Our target is an HPt domain-containing protein from Desulfovibrionaceae: MDTQAAMERLGIDPAGYAPILAVSAREIDKRLELCRAALADGNLADLALHAHTLKSTTSTIGAMKSAQYARSLEHAADAGKIDEAASHLRDLEKELRAVVCSIQAAQREITTTQPAGPTPRS

Our starting design is an 87-residue minibinder: MSEENREVQEKLEKNFIRAKNREDAEVIASALYLLFAEEIYRNYGISYEEYKKRKKAEEAKDEDFDEYLEKVDKLFDEMEKKIKSLQ

Folding the sequences together gives this model.
């Protein structure tokens, strides 16, 4: 996960990036549940929608390997290839567990290295 | 929304306006979505999608928060239009 490149792409600093990282872990968990439910129901339109959202979310936080799996999942769902979609979802789930761990580490790093405070007045 | 998140929102909105390709615009819009999803979760304990379902069924009861979320929906509709115009 490349959080430095992600911050540069967004044009924000570590203090601004920290809340985005915090919320992304919950959104990832929720979207994975939505993907699993859509696959179980055979609802490939919803599966593709959720995979598209995960591609954007993972790109925003710099998890580009996960974004590649999410793109593959979206493509398989759009093509009606249920067995391929199930395989890509399994790979995506495995990668996203690693991403959640990296979010916790990145948040600890940003918090401990962020110089606090307003500029002194002159 | 907290003062820190408001400042982040303003920076992201400025950068979204300046985005010159669809991929960058989509990534910045996703960051804004994550900030708004957190605000909705803090206030209602539900997802943005669940809120929209409840709003459509006319179950939402907080007029000030409903006005906030209508502004959020409008912002995302406007962002979607710009993203579609980009290559």
């Amino acid at each position: 996960m490349d959080t430095q490149a992600a911050m540069e792409r967004l044009g924000i600093d570590p203090a601004g990036y920290a809340p985005i990282l915090a919320v992304s872990a919950r959104e990832i968990d929720k979207r994975l549940e939505l993907c699993r439910a859509a696959l179980a129901d055979g609802n490939l339109a919803d599966l593709a929608l959720h995979a598209h959202t995960l591609k954007s979310t993972t790109s925003t936080i710099g998890a580009m390997k996960s974004a590649q799996y999410a793109r593959s999942l979206e493509h398989a769902a759009d093509a009606g290839k249920i067995d391929e979609a199930a395989s890509h979802l399994r790979d995506l789930e495995k990668e996203l567990r690693a991403v959640v761990c990296s979010i916790q580490a990145a948040q600890r790093e940003i918090t401990t290295t962020q110089p606090a405070g307003p500029t002194p007045r002159s | 929304m907290s003062e820190e998140n408001r400042e982040v929102q303003e920076k992201l909105e400025k950068n979204f306006i300046r985005a010159k390709n669809r991929e960058d615009a989509e990534v910045i819009a996703s960051a804004l979505y994550l900030l708004f999803a957190e605000e909705i979760y803090r206030n209602y304990g539900i997802s943005y999608e669940e809120y929209k379902k409840r709003k459509k069924a006319e179950e939402a009861k907080d007029e000030d928060f409903d006005e906030y979320l209508e502004k959020v929906d409008k912002l995302f509709d406007e962002m979607e239009k710009k993203i579609k115009s980009l290559q």

The target's site is mostly helical. It offers a greasy stretch through Leu10, Ile12, Pro19, Ile20 and Val23, small polar residues at Ser56, Thr57 and Thr60, and positive charges at Arg9, Arg26, Lys30 and Arg31. The binder meets it mainly with its second helix.

Every structure and binding effect here is computed, not measured, and could be mistaken. Each mutant edits the baseline, our best binder so far, and its edits are discarded unless it becomes the new baseline.

## Mutant 1

We begin with p.Glu23Asp + p.Ala31Lys + p.Leu34Ala. In the binder's second helix, Glu23 pairs with target Arg9, Ala31 touches target Leu10, and Leu34 rests on target Val23, Ser24, Glu27 and Thr57. Should these edits be adopted, we predict the target will be held far more weakly. No reliable pose emerges; lysine may crowd the interface while alanine leaves a hole.

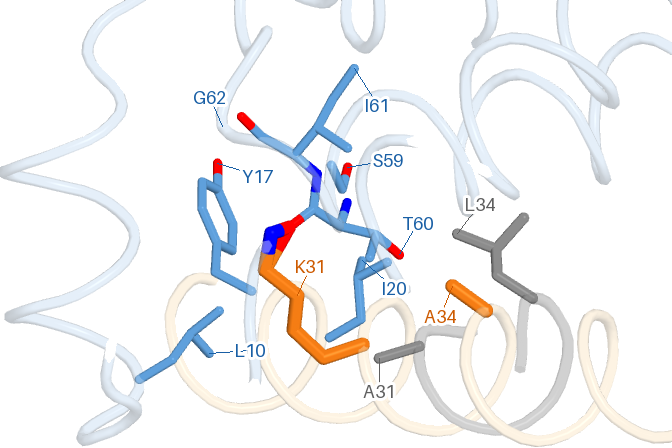
Binder p.Leu34Ala + p.Ala31Lys near target Leu10, Ile20 and Thr60, with old side chains gray, new ones orange and target residues blue. Dashes in these pictures mark polar contacts in a single prediction; the description keeps to bonds found in a majority of the models.

## Mutant 2

Next is p.Asn15Pro + p.Leu34Tyr + p.Ser47Leu. Besides Leu34, this replaces first-helix Asn15, which hydrogen-bonds to target Leu10's backbone, and loop residue Ser47, beside target Lys30. Modeling suggests the binder loses much of its affinity. Its placement becomes uncertain, perhaps because proline disrupts the helix or tyrosine is too bulky.

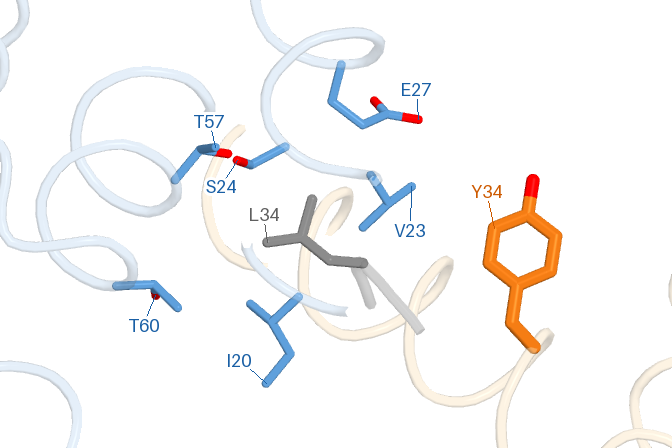
Binder p.Leu34Tyr, overlaid on the earlier pose, near target Val23, Glu27 and Thr57.

## Mutant 3

Consider p.Val8Gln + p.Val27Phe + p.Glu38Asp. Val8, in the first helix, touches target Gly16. In the second, Val27 meets target Arg9 and Thr60, and Glu38 pairs with target Arg26. This variant is predicted to bind better and becomes the baseline.

Phe27 extends its reach to target Ala6, Leu10 and Ser59, Gln8 hydrogen-bonds to target Asp13, and Asp38 keeps the salt bridge. The ring plausibly fills space that valine leaves empty, though the edits share the credit.

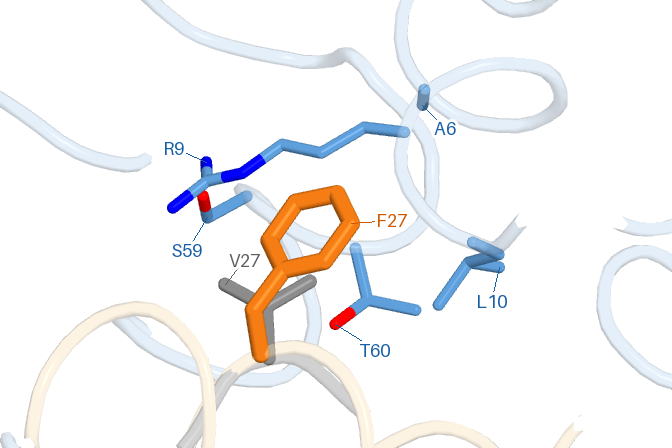
Binder p.Val27Phe among target Ala6, Arg9, Leu10, Ser59 and Thr60.

## Mutant 4

Now take p.Glu4Ser + p.Phe27Tyr + p.Leu34Phe. Glu4 sits by target Ala15 and the like-charged Asp13, while Phe27 and Leu34 both pack broadly. Where these edits are made, predicted affinity plunges. There is no dependable pose to inspect, but either enlarged side chain could overfill its space.

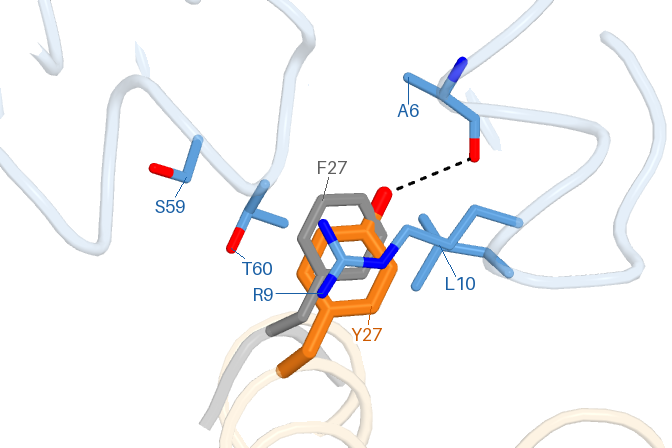
Binder p.Phe27Tyr near target Arg9, Leu10 and Thr60.

## Mutant 5

With p.Ala31Ser + p.Leu34Thr + p.Leu35Ile we edit three nonpolar neighbors, which touch target Leu10, Val23 and Ile20 respectively. Should they be adopted, the expected hold is far weaker. The complex is poorly defined. Burying hydroxyls may be costly, and threonine and isoleucine, branched near the backbone, suit helices less than leucine does.

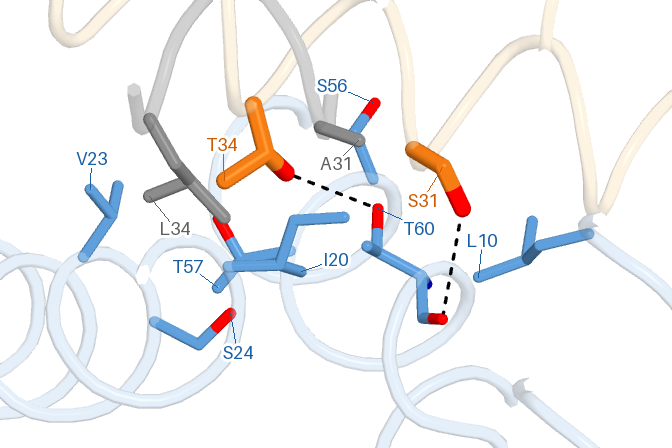
Binder p.Leu34Thr + p.Ala31Ser near target Leu10, Val23 and Thr57.

## Mutant 6

Here is p.Gln8Val + p.Phe27Ile + p.Asp38Glu, replacing the binder's partners for target Asp13, the patch around Leu10, and Arg26. Modeling suggests a loss of affinity.

Glu38 keeps the salt bridge, but Val8 gives up the hydrogen bonds, and Ile27 no longer reaches target Ala6 or Ser59. That reduced coverage may outweigh new contacts from binder Lys11 and Asn15.

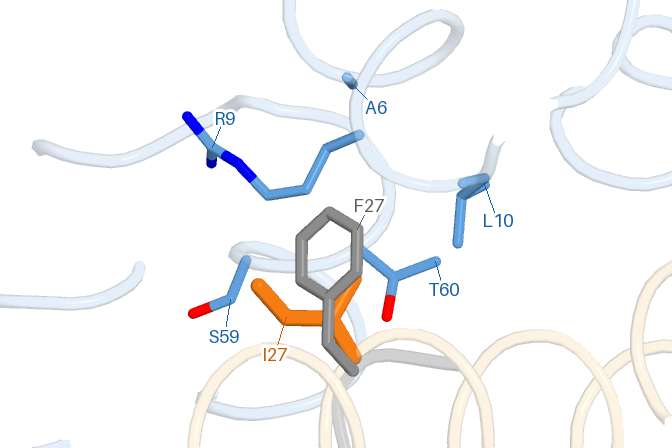
Binder p.Phe27Ile near target Ala6, Arg9, Leu10 and Ser59.

## Mutant 7

In p.Glu26Lys + p.Ala31Met + p.Leu34Phe, the outgoing Glu26 only grazes target His52, while Ala31 and Leu34 lie against target Leu10 and Val23. The variant is predicted to bind far worse. No convincing arrangement appears, possibly because two larger side chains hold the helix away from the target.

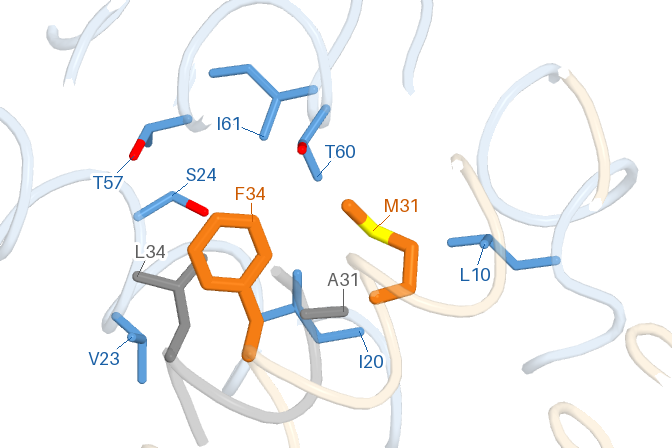
Binder p.Leu34Phe + p.Ala31Met near target Leu10, Ile20 and Val23.

## Mutant 8

We turn to p.Phe27Leu + p.Ala31Ile + p.Glu49Ile. The first two positions share target Leu10; Glu49, in the third helix, pairs with target Arg31. Where these edits are made, modeled affinity falls steeply, and the pose is unresolved. Isoleucine cannot form that salt bridge, and greasiness alone may not compensate for altered shapes.

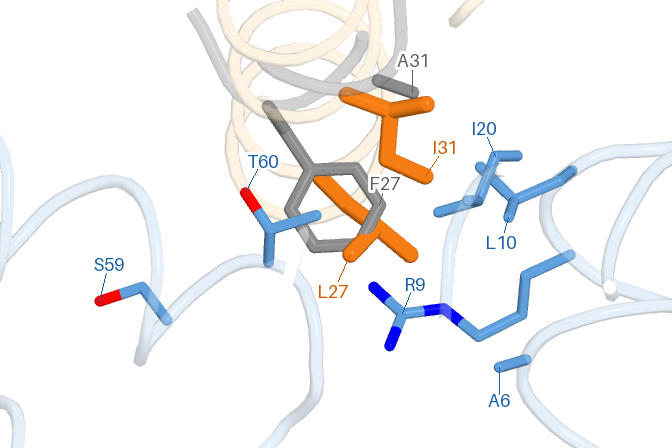
Binder p.Phe27Leu + p.Ala31Ile near target Arg9, Leu10 and Ile20.

## Mutant 9

Next comes p.Phe27Gly + p.Asp38Leu + p.Glu49Trp, replacing the ring on target Leu10 and the acids facing target Arg26 and Arg31. Should this be adopted, the predicted grip is much weaker. No trustworthy pose remains, probably because a broad contact and two salt bridges go at once.

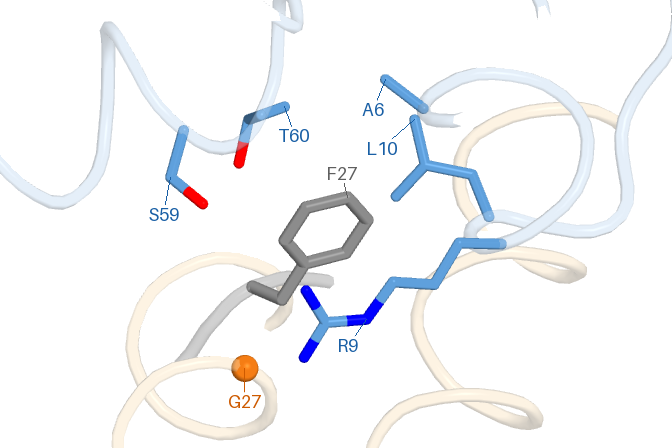
Binder p.Phe27Gly, overlaid on the earlier pose, near target Arg9, Leu10 and Thr60.

## Mutant 10

Now consider p.Lys11Val + p.Leu12Tyr + p.Ser30Glu. Lys11 brushes target Gly11 and Ile12, Leu12 packs against target Leu10 and Ile12, and Ser30 touches target Ser56. Modeling suggests a large loss of affinity. With the docking uncertain, we can only guess that tyrosine or glutamate needs too much room.

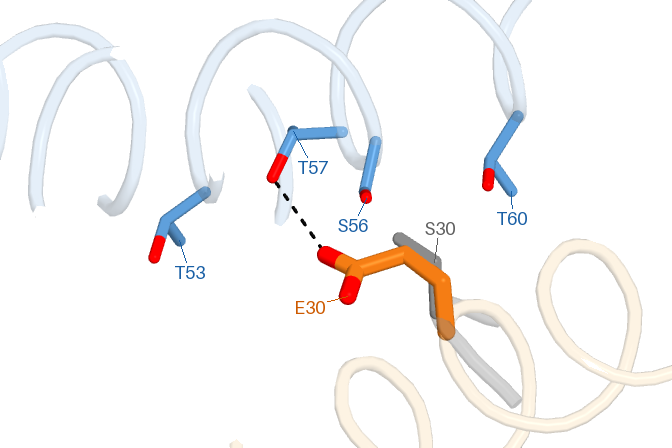
Binder p.Ser30Glu near target Thr53, Ser56 and Thr60.

## Mutant 11

Take p.Leu12Ile + p.Tyr33Glu + p.Leu34Val. The leucines meet target Ile12 and Val23 respectively, while Tyr33 just reaches target Arg31. This variant is expected to bind far worse and finds no settled pose. Even similar nonpolar residues may fail to reproduce leucine's shape, though the added charge could matter too.

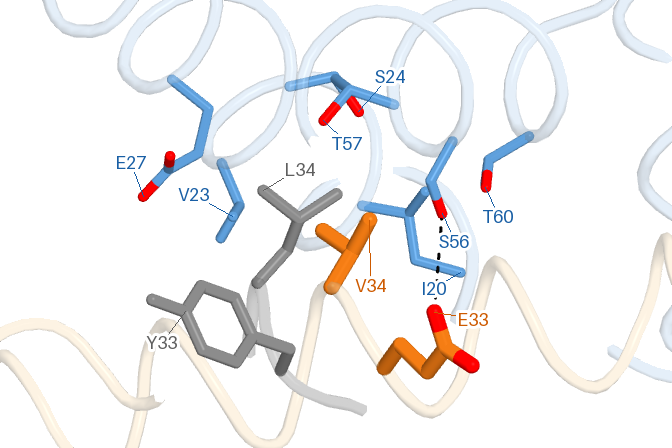
Binder p.Leu34Val + p.Tyr33Glu near target Val23, Glu27 and Thr57.

## Mutant 12

With p.Phe27Pro + p.Asp38Glu + p.Glu49Gln, we revisit the ring and the acids paired with target Arg26 and Arg31. Where these edits are made, computed affinity drops sharply.

Glu38 keeps its bridge, but Pro27 scarcely meets the target and Gln49 has no lasting partner. Binder Asp24 also loses target Arg9, perhaps because proline distorts the helix.

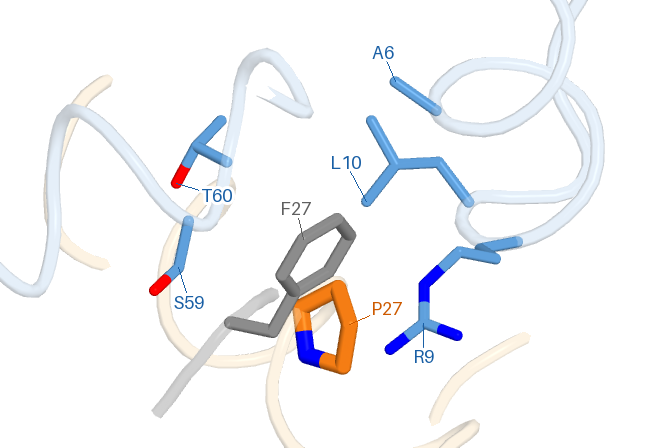
Binder p.Phe27Pro near target Leu10, Ser59 and Thr60.

## Mutant 13

Here we have p.Gln8Val + p.Ser30Asp + p.Glu49Asp. The outgoing residues contact target Asp13 and Gly16, Ser56, and Arg31 respectively. Should these edits be adopted, we predict the target will be held more tightly, so this becomes the baseline.

Val8 now packs against target Ile12, Gly16, Pro19 and Ile20. Asp30 still touches target Ser56, and Asp49 keeps the bridge while adding target Leu49. Binder Phe27 loses a backbone hydrogen bond, but broader packing elsewhere may compensate. Since Val8 also appears in the weaker mutant 6, we cannot credit it alone.

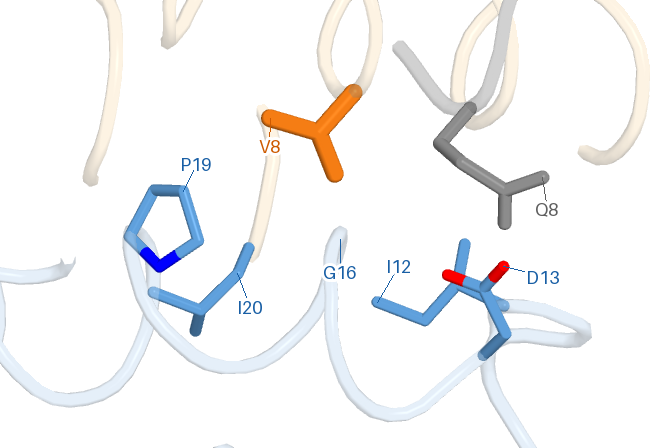
Binder p.Gln8Val near target Ile12, Gly16, Pro19 and Ile20.

## Mutant 14

The single edit p.Phe27Asp replaces the ring lying against target Ala6, Arg9, Leu10, Ser59 and Thr60. Modeling suggests the binder loses much of its affinity. Asp27 forms a salt bridge with target Arg9 but gives up the packing. Apparently a charge pair cannot substitute for covering this patch.

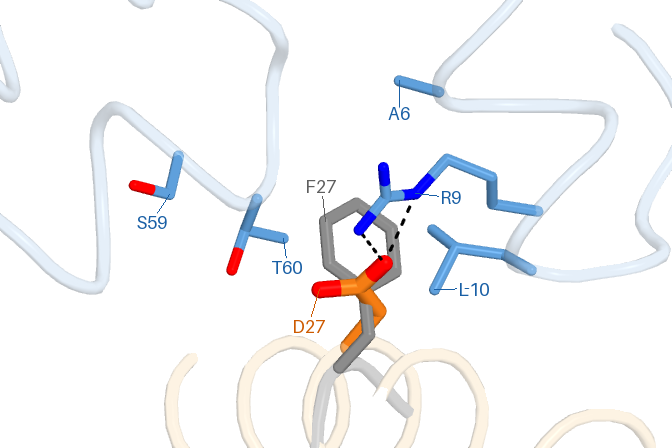
Binder p.Phe27Asp near target Arg9, Leu10 and Thr60.

## Mutant 15

In p.Glu23Gln + p.Phe27His + p.Tyr41Gln, the ring changes alongside Glu23, now only grazing target Arg9, and Tyr41, resting on target Lys30. The variant is predicted to bind far worse.

His27 keeps most of the packing and hydrogen-bonds to target Ala6 and Arg9, while both glutamines make little contact. Those bonds may not repay the cost of burying a more polar ring.

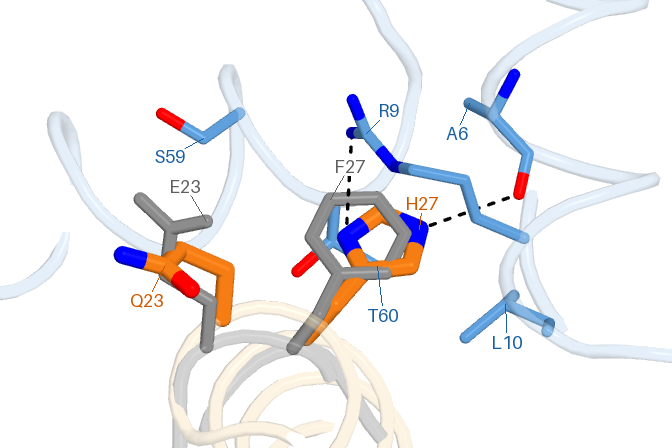
Binder p.Phe27His + p.Glu23Gln near target Ala6, Arg9 and Leu10.

## Mutant 16

Now p.Ala31Asn alone changes the small residue against target Leu10. Where this edit is made, predicted affinity declines. Asn31 still touches that leucine, but binder Val8 loses target Ile12. A larger, polar group probably fits this nonpolar spot poorly and nudges the first helix.

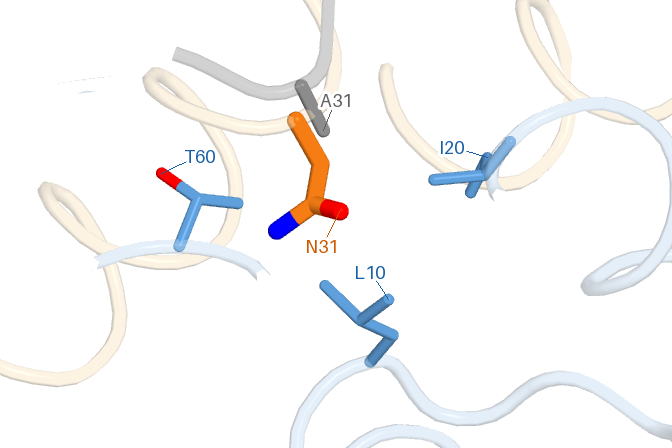
Binder p.Ala31Asn near target Leu10, Ile20 and Thr60.

## Mutant 17

Another single edit, p.Tyr41Asp, replaces the second-helix tyrosine on target Lys30. Should it be adopted, the expected hold is tighter, and this becomes the baseline.

Asp41 forms a salt bridge with that lysine, and binder Arg42 now packs against target Arg26. The new charge pair seems to outweigh repulsion from nearby target Glu27.

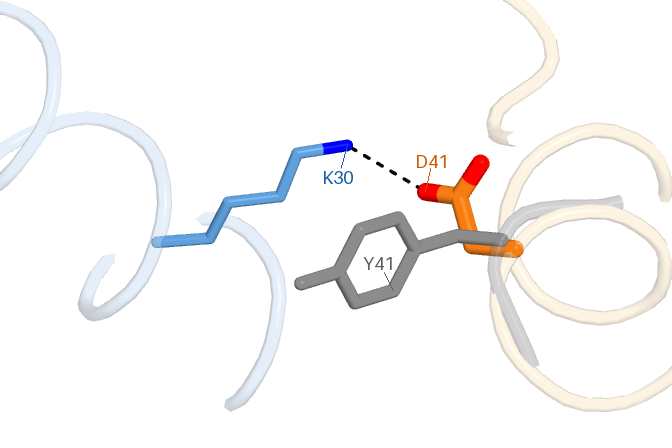
Binder p.Tyr41Asp beside target Lys30.

## Mutant 18

Consider p.Lys11Pro + p.Leu12Ile + p.Arg42Ser. Lys11 and Leu12 touch target Ile12, Leu12 also meets target Leu10, and Arg42 lies against the like-charged target Arg26. Modeling suggests a steep loss of affinity.

The binder shifts, and none of the new residues holds a contact. Binder Leu35 gains target Pro19 and Ile20, but Val8 loses target Ile12 and Gly16. Proline may be unsettling the first helix.

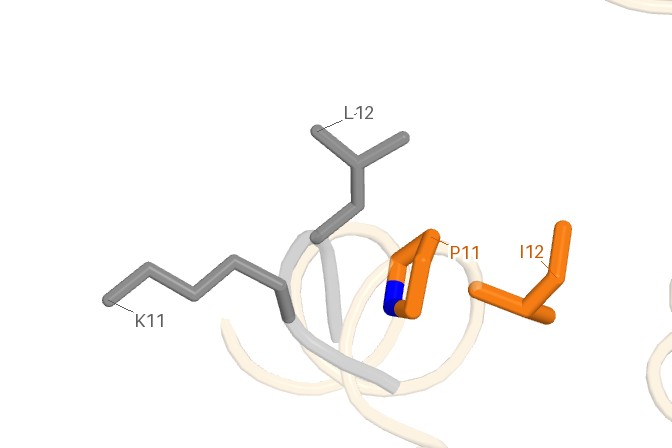
Binder p.Leu12Ile + p.Lys11Pro, with the old binder overlaid on the new pose and no target residue close enough to draw.

## Mutant 19

The edit p.Tyr33Ile changes a second-helix residue that now has no consistent target partner. This variant is predicted to bind far worse. Ile33 has no partner either, and binder Val8 even gains target Ile20, so the contacts do not explain the result.

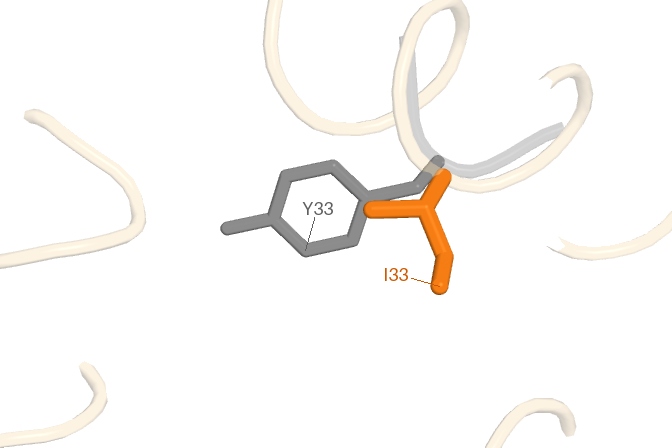
Binder p.Tyr33Ile, with no target residue close enough to draw.

## The design and its lessons

Our best design is mutant 17: MSEENREVQEKLEKNFIRAKNREDAEFIADALYLLFADEIDRNYGISYDEYKKRKKAEEAKDEDFDEYLEKVDKLFDEMEKKIKSLQ

It carries p.Val27Phe + p.Ser30Asp + p.Glu38Asp + p.Tyr41Asp + p.Glu49Asp, with position 8 back at valine. It has a confidently modeled interface and is predicted to bind far better than the start.

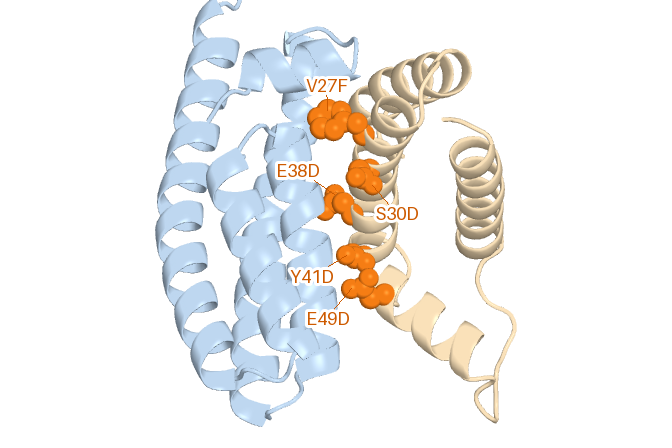
The whole final complex, with the target pale blue, the binder pale orange and side chains that differ from the start as orange spheres.

So what does this target want? The predictions favor a well-fitted nonpolar center: binder Phe27 across target Ala6, Arg9, Leu10 and Thr60, a small Ala31 against target Leu10, and Leu34 against target Val23 and Thr57. Binder Val8 and Leu12 extend the packing to target Ile12. Every replacement of Leu12 or Leu34 fares badly, though always alongside other edits.

Around that center, the predictions favor acids facing positive charges: binder Asp24, Asp38, Asp41 and Asp49 opposite target Arg9, Arg26, Lys30 and Arg31 respectively. Only Asp41's benefit is shown in isolation.

They argue against trading the ring at binder position 27 for a charge, adding bulk or polarity at 31, or putting proline in the contacting helices. They also favor keeping binder Tyr33, which appears to matter even without a steady target contact.